User: The target is H+-ATPase subunit E/Vma4 from Dethiosulfatibacter aminovorans: MVLEKHSSENKIKLRELEKKYDEMMEELEKKALEEDEKYFEKMRKKGNLEGKKIISKAKVSYQNEILVTKSRMLDSFNEYLLEKIQEYIESDNYDSWFLENLEEAGGNFSEDDKLRIIMRENDRKYLDGSEMTVEISDEVLGGFYIIANEKVKYDYSIEGKIMEASDYIGCLILKLMTNKAGEGHECK

The starting design is a 64-residue minibinder: MLLDLIEELVKEYAKVFKEFVKNDGKIDESNPIGKRFYDDAKKLYKILKKAEKKGFDPDELLLQ

Predicted starting complex, target first:
């Protein structure tokens, strides 16, 4: 009776120890799996961030190369434009353009305004019979400037028109080079 | 009149690049506008082709 009772109690204790061991091993395995999952998720996030950095750097690099090349193309176009403008200035169309702008400018001032006009020498002929003060400048490509009341300068020059249109010209060139991307985009 | 001239010249200039792309990066040397600008058009074409191979949209890059 006593020996069987002790033997039965030892079997119960052994089973409890085995159960505790199994529970501890399960907990350690669960913890190891959780750490592995945490590590893989961390590495996946790190890889995604590094991938985004590589793509972003490549995009910026292409954008910079394209920007430089676009600037050079615009410079080459401006040289071509200046050659064609010099031909235009020698044409009858320039006569009409000059007189039209002179009339427009005249409509913006009153008889009380003291006006001085700055132009190239060859354009003096458009002011025959005018009492406006004329200043000749070799730096004027075409058109004119008006100095009003010795204080405000108004730009009616060809170079001023080209400068005002510079961003529009660049936008229009690129839009006409691409048929698809410009459909929803407006220049100026 | 001046703006019309500028727009006409822009259209002629833009045609150079489109013809260059259509001819797979070859320039028509009989076109005086094309001969003037072919070095820059060729460079731009190569950059856009490289970017396209990397998965970028060349039209998006060009318009930025």
């Amino acid at each position: 009776m006593v020996l069987e009772k002790h033997s039965s109690e030892n079997k119960i204790k052994l089973r409890e120890l085995e159960k505790k061991y199994d529970e501890m091993m399960e907990e350690l395995e669960k913890k190891a799996l959780e750490e592995d999952e945490k590590y893989f998720e961390k590495m996946r996030k790190k890889g995604n961030l590094e991938g985004k950095k590589i793509i972003s750097k490549a995009k910026v690099s292409y954008q910079n190369e394209i920007l430089v090349t676009k600037s050079r193309m615009l410079d080459s176009f401006n040289e071509y434009l200046l050659e064609k403008i010099q031909e235009y200035i020698e044409s009858d169309n320039y006569d009409s353009w000059f007189l039209e702008n002179l009339e427009e400018a005249g409509g913006n001032f009153s008889e009380d305004d003291k006006l001085r006009i700055i132009m190239r020498e060859n354009d003096r002929k458009y002011l025959d019979g005018s009492e406006m003060t004329v200043e000749i400048s070799d730096e004027v490509l075409g058109g004119f400037y008006i100095i009003a009341n010795e204080k405000v300068k108004y730009d009616y020059s060809i170079e001023g028109k080209i400068m005002e249109a510079s961003d529009y010209i660049g936008c229009l060139i690129l839009k006409l080079m691409t048929n698809k991307a410009g459909e929803g985009h407006e220049c100026k | 009149m001046l703006l019309d001239l500028i727009e006409e010249l822009v259209k002629e200039y833009a045609k150079v690049f489109k013809e260059f792309v259509k001819n797979d990066g070859k320039i028509d040397e009989s076109n005086p506008i094309g001969k003037r600008f072919y070095d820059d058009a060729k460079k731009l074409y190569k950059i856009l082709k490289k970017a396209e191979k990397k998965g970028f949209d060349p039209d998006e890059l060009l318009l930025q």

How does it sit?

Expert: Its first helix lies against target Phe77, Tyr88, Ile169 and Ile173. The second follows the target from Tyr80 to Tyr62, and the third reaches target Lys59, Lys70 and Thr178. All structures and binding outcomes here are computed, not measured.

User: With Val10 to Ala and Lys54 to Asp, is the binder stronger or weaker?

Expert: Stronger, by prediction, so this mutant becomes the baseline. The smaller Ala10 keeps target Phe77 and Ile173 but loses Leu172. Asp54 still rests on target Tyr62 and adds a hydrogen bond to it. Either swap could be responsible.

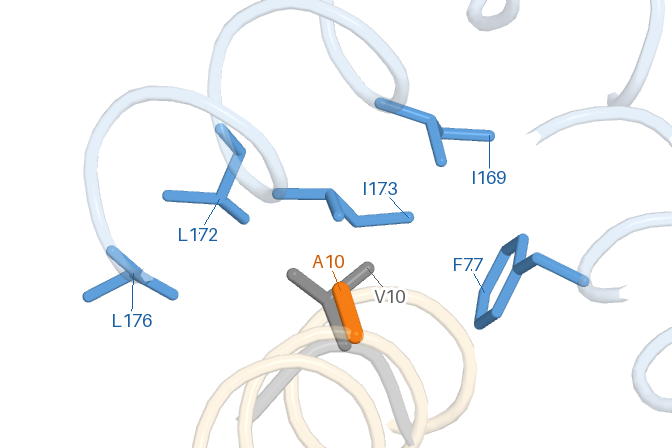
Val10 to Ala near target Phe77 and Ile173, with the old side chain gray, the new orange and target residues blue. These views use one predicted model apiece and draw its polar contacts as dashes; the text goes by what most predictions agree on, which may be fewer bonds.

User: Does Leu9 to Phe with Arg36 to Lys and Leu63 to Pro outperform the baseline?

Expert: No, it is predicted to fall far short. Phe9 trades target Tyr80 for Leu81, while Lys36 leaves target Tyr80 and moves its salt bridge from Glu83 to Glu79. Pro63 loses target Lys175 and Thr178, and may distort its helix.

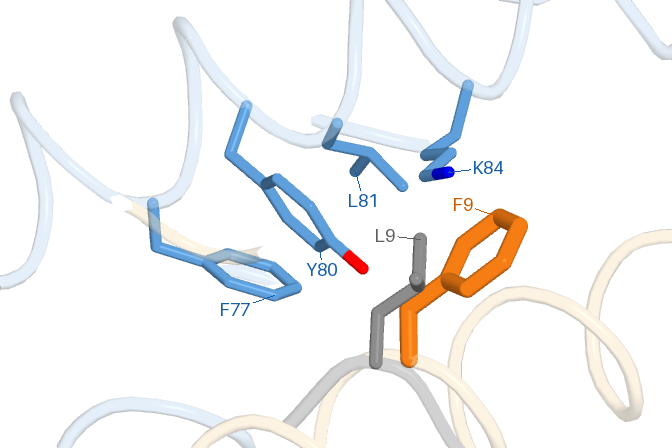
Leu9 to Phe among target Phe77, Tyr80, Leu81 and Lys84.

User: Do Arg36 to Tyr and Ala41 to Leu reduce affinity?

Expert: No, predicted affinity seems steady, and the baseline stays. Tyr36 keeps target Tyr80 and replaces the salt bridge to Glu83 with a hydrogen bond. Position 41 only grazes target Met73 either way.

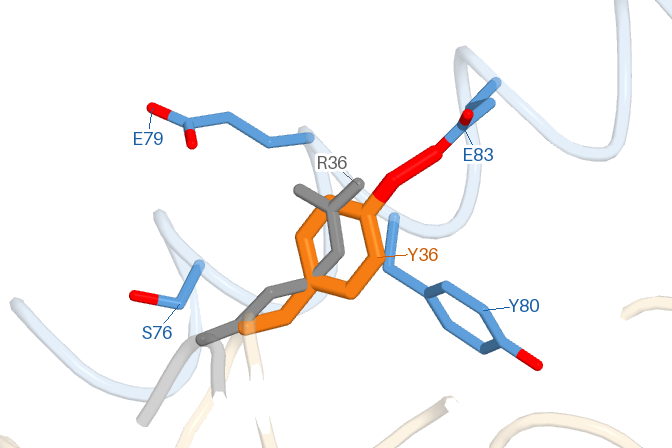
Arg36 to Tyr near target Tyr80 and Glu83.

User: How do Leu5 to Phe, Phe37 to Met and Gln64 to Ser change binding?

Expert: They boost modelled binding, and all carry forward. Phe5 extends beyond target Tyr88 to Lys84 and Ile85, plausibly covering more nonpolar surface. Met37 retains target Met73, and Ser64's backbone hydrogen-bonds to target Lys70, which glutamine only brushes.

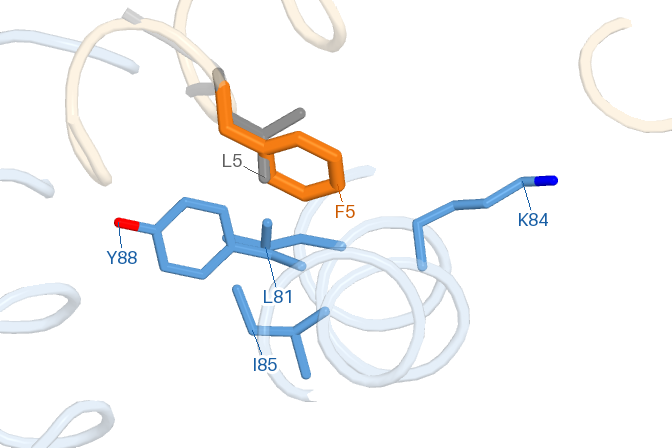
Leu5 to Phe beside target Lys84, Ile85 and Tyr88.

User: Is the Met37 to Leu mutant stronger or weaker?

Expert: Weaker, in the prediction. Both side chains touch target Met73, but binder Leu9 and Glu12 lose target Tyr80, and binder Tyr13 loses its hydrogen bond to target Ser76. Branched leucine may fit its neighbors less easily than flexible methionine.

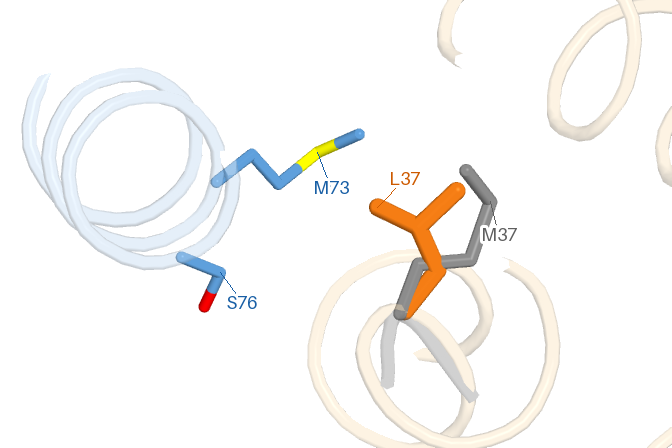
Met37 to Leu near target Met73 and Ser76.

User: Does Ile6 to Phe with Leu63 to Val beat the baseline?

Expert: No, it is expected to underperform. Phe6 reaches target Ile162 and Ala165 but gives up Phe77. The shorter Val63 keeps target Thr178 while losing Leu174 and Lys175. The lost packing may outweigh the new.

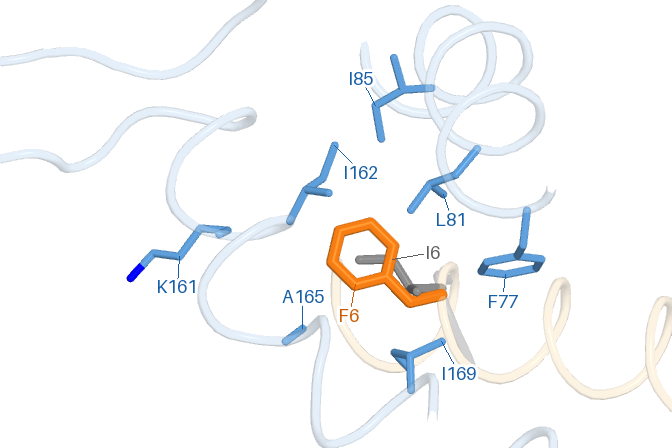
Ile6 to Phe among target Phe77, Ile162 and Ala165.

User: Do Phe17 to His, Asp40 to Gln and Ala41 to Val lower affinity?

Expert: Yes, computed affinity seems to drop. The more polar His17 keeps target Met177 but loses Met73, perhaps weakening a hydrophobic patch. Gln40 adds target Met73 alongside Arg72, and Val41 has no lasting target contact.

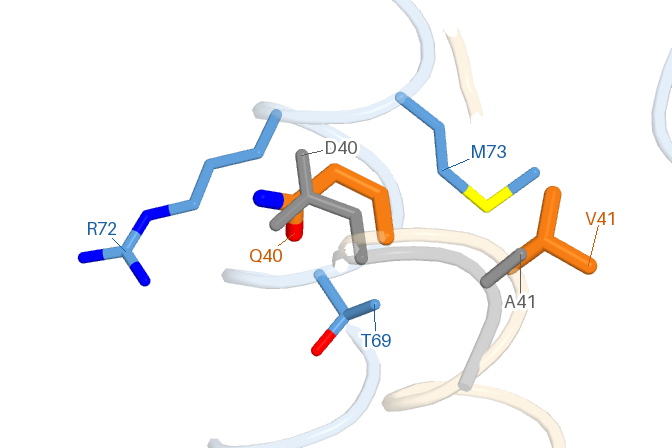
Asp40 to Gln and Ala41 to Val near target Arg72 and Met73.

User: What do Leu9 to Ile and Ile33 to Pro do to binding?

Expert: They erode predicted binding. Ile9 keeps target Phe77, Tyr80, Leu81 and Lys84, and Pro33 keeps target Tyr80, so their own contacts don't explain it. Both residues generally suit helices less well than those they replace.

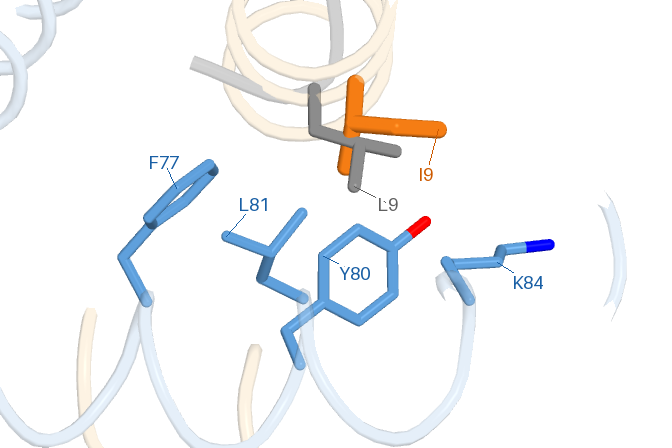
Leu9 to Ile among target Phe77, Tyr80, Leu81 and Lys84.

User: Is Phe5 to Leu with Ser64 to Ala stronger or weaker?

Expert: Neither; modelled binding is equivalent, so the baseline stands. Leu5 keeps only target Tyr88, while Ala64 preserves the backbone hydrogen bond to target Lys70. Phenylalanine's wider reach therefore looks dispensable.

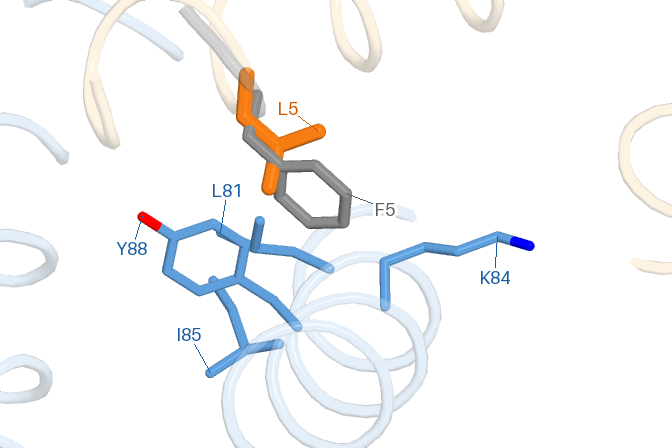
Phe5 to Leu beside target Lys84, Ile85 and Tyr88.

User: Does Asp59 to Asn with Leu61 to Phe outperform the baseline?

Expert: No, it underperforms in the prediction. Neutral Asn59 stays against target Lys180 but loses Thr178 and a hydrogen bond to Asn179's backbone. Phe61 adds target Tyr62, Gln63 and Lys70, so extra contacts alone are no guarantee.

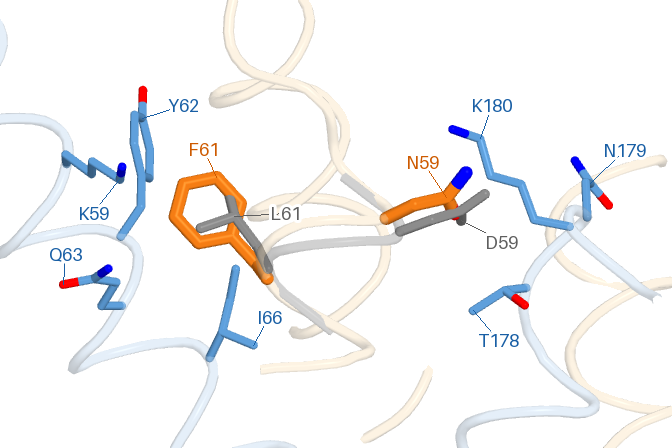
Leu61 to Phe and Asp59 to Asn near target Tyr62, Thr178 and Lys180.

User: Do Glu7 to Asp and Lys50 to His reduce affinity?

Expert: Yes, predicted affinity seems to decrease. Asp7 still hydrogen-bonds to target Tyr168 but no longer lies against it, possibly because it is shorter. His50 stays on target Tyr62 and adds a backbone hydrogen bond.

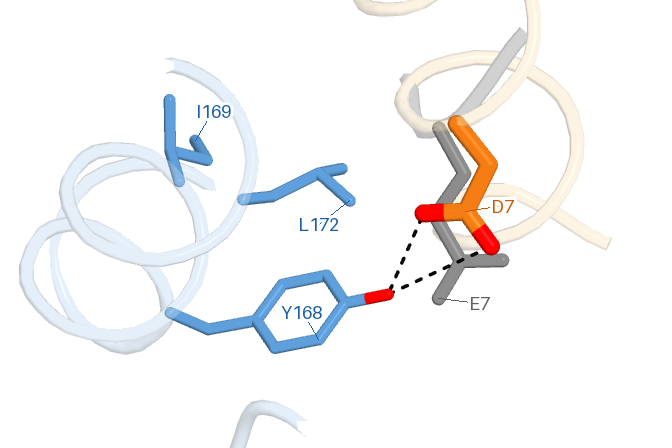
Glu7 to Asp near target Tyr168 and Leu172.

User: How do Lys11 to Leu and Leu62 to His affect binding?

Expert: They weaken computed binding. Position 11 touches target Leu176 either way. His62 keeps target Lys70 and Thr178 but loses Leu174 and Met177, nonpolar partners that probably suit leucine better.

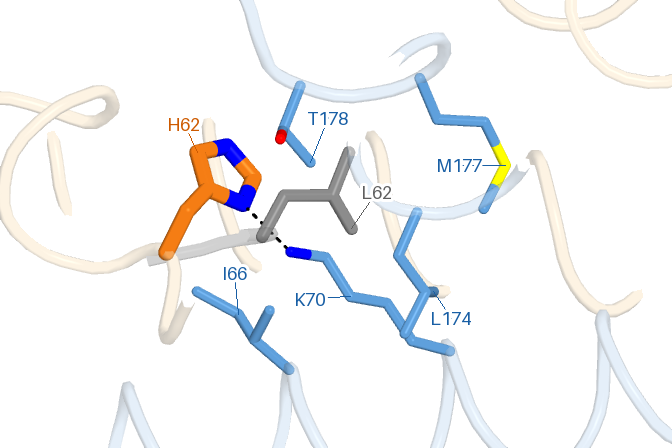
Leu62 to His near target Lys70, Leu174 and Met177.

User: With Ile6 to Asn, Ala14 to Val and Lys18 to Ile, is the mutant stronger or weaker?

Expert: Far weaker, by prediction. Asn6 loses target Phe77 and puts a polar amide against Leu81 and Ile169, which is likely costly. Val14 gains target Ile173 and Met177, but Ile18 loses target Met177 and the hydrogen bond to Thr178's backbone.

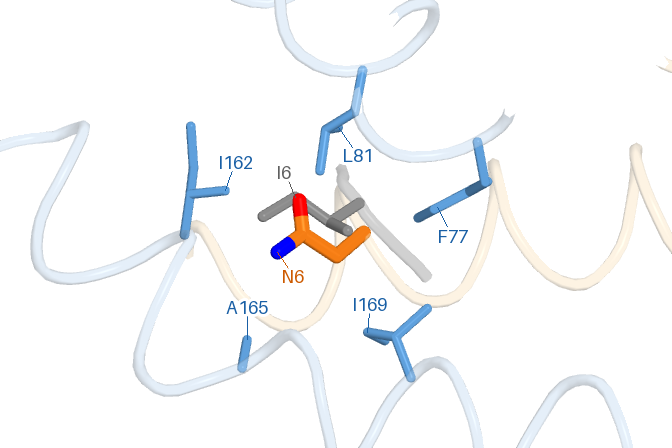
Ile6 to Asn among target Phe77, Leu81 and Ile169.

User: Does Arg36 to Thr with Lys43 to Glu and Ala51 to Lys beat the baseline?

Expert: No, it is predicted to do much worse. The short Thr36 loses target Tyr80 and Glu83, and Lys51 leaves target Tyr62. New salt bridges, from Glu43 to target Arg72 and Lys51 to target Glu65, apparently cannot compensate.

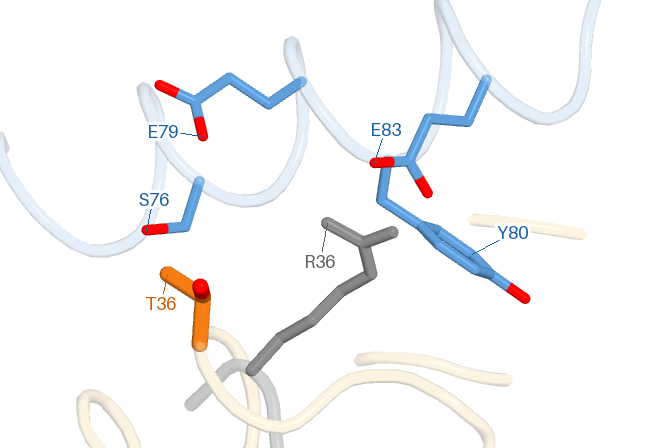
Arg36 to Thr near target Ser76, Tyr80 and Glu83.

User: Does Arg36 to Tyr alone reduce affinity?

Expert: No, predicted affinity seems to increase, making this the baseline. Tyr36 keeps target Tyr80, exchanges the Glu83 salt bridge for a hydrogen bond, and adds packing against target Glu79 and a backbone hydrogen bond to Ser76. Its ring may cover this helix better. In the earlier pairing, binder Leu41 or the different baseline may mask the benefit.

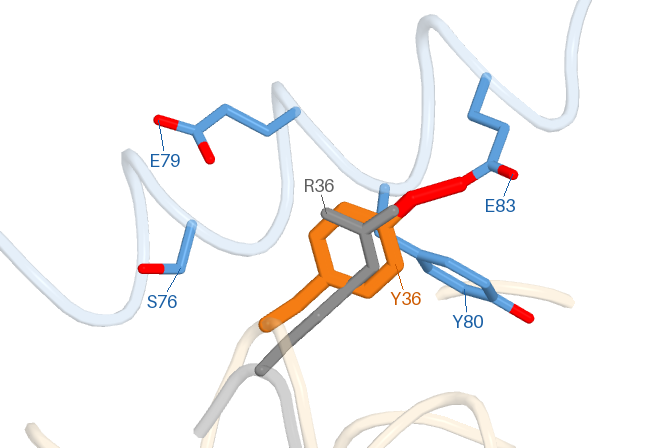
Arg36 to Tyr beside target Ser76, Glu79, Tyr80 and Glu83.

User: How do Lys18 to Tyr and Asp40 to Gln change binding?

Expert: They erode modelled binding. Tyr18 only skims target Met177 and loses the hydrogen bond to Thr178's backbone. Gln40 gains target Met73 but drops the hydrogen bond to Ser76. Either polar loss could matter.

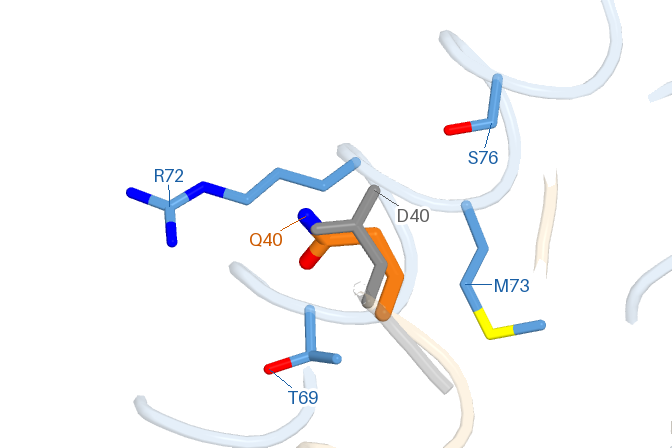
Asp40 to Gln near target Arg72, Met73 and Ser76.

User: Is the Phe56 to Leu mutant stronger or weaker?

Expert: Neither; it is expected to bind about equally, and the baseline stays. This loop residue loses target Ile55 but keeps Ala58, Lys59 and Tyr62, suggesting that a smaller hydrophobic side chain suffices.

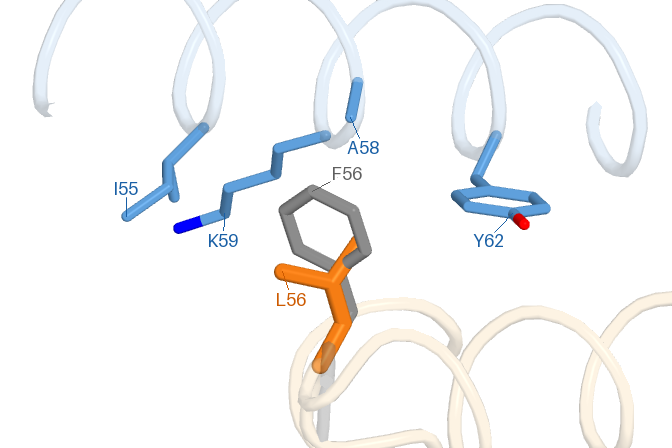
Phe56 to Leu near target Ile55, Ala58, Lys59 and Tyr62.

User: Which design comes out best?

Expert: The one carrying Phe5, Ala10, Tyr36, Met37, Asp54 and Ser64, predicted to bind far better than the start, with a confidently modelled interface: MLLDFIEELAKEYAKVFKEFVKNDGKIDESNPIGKYMYDDAKKLYKILKKAEKDGFDPDELLLS

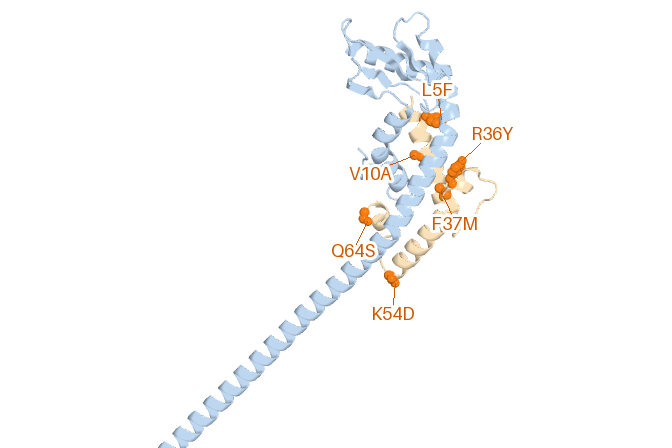
The final complex, target pale blue and binder pale orange, with side chains changed from the start as orange spheres.

User: What does this target want from a binder?

Expert: The predictions favor a hydrophobic first helix, with Ile6, Leu9 and Ala10 around target Phe77, and Phe17 against target Met73 and Met177. The clearest preferences, from single swaps, are Tyr36 against target Tyr80 and Glu83, and flexible Met37 on target Met73. Combined swaps suggest keeping leucines at binder positions 62 and 63, plus the hydrogen-bonding Glu7, Lys18, Asp40, Asp54 and Asp59. Binder positions 5 and 56 appear to accept leucine or phenylalanine.

With less certainty about individual causes, the predictions disfavor helical prolines, polar residues at binder positions 6, 17 and 62, a bulky ring at 6, and salt bridges gained at the expense of packing on target Tyr80 or Tyr62.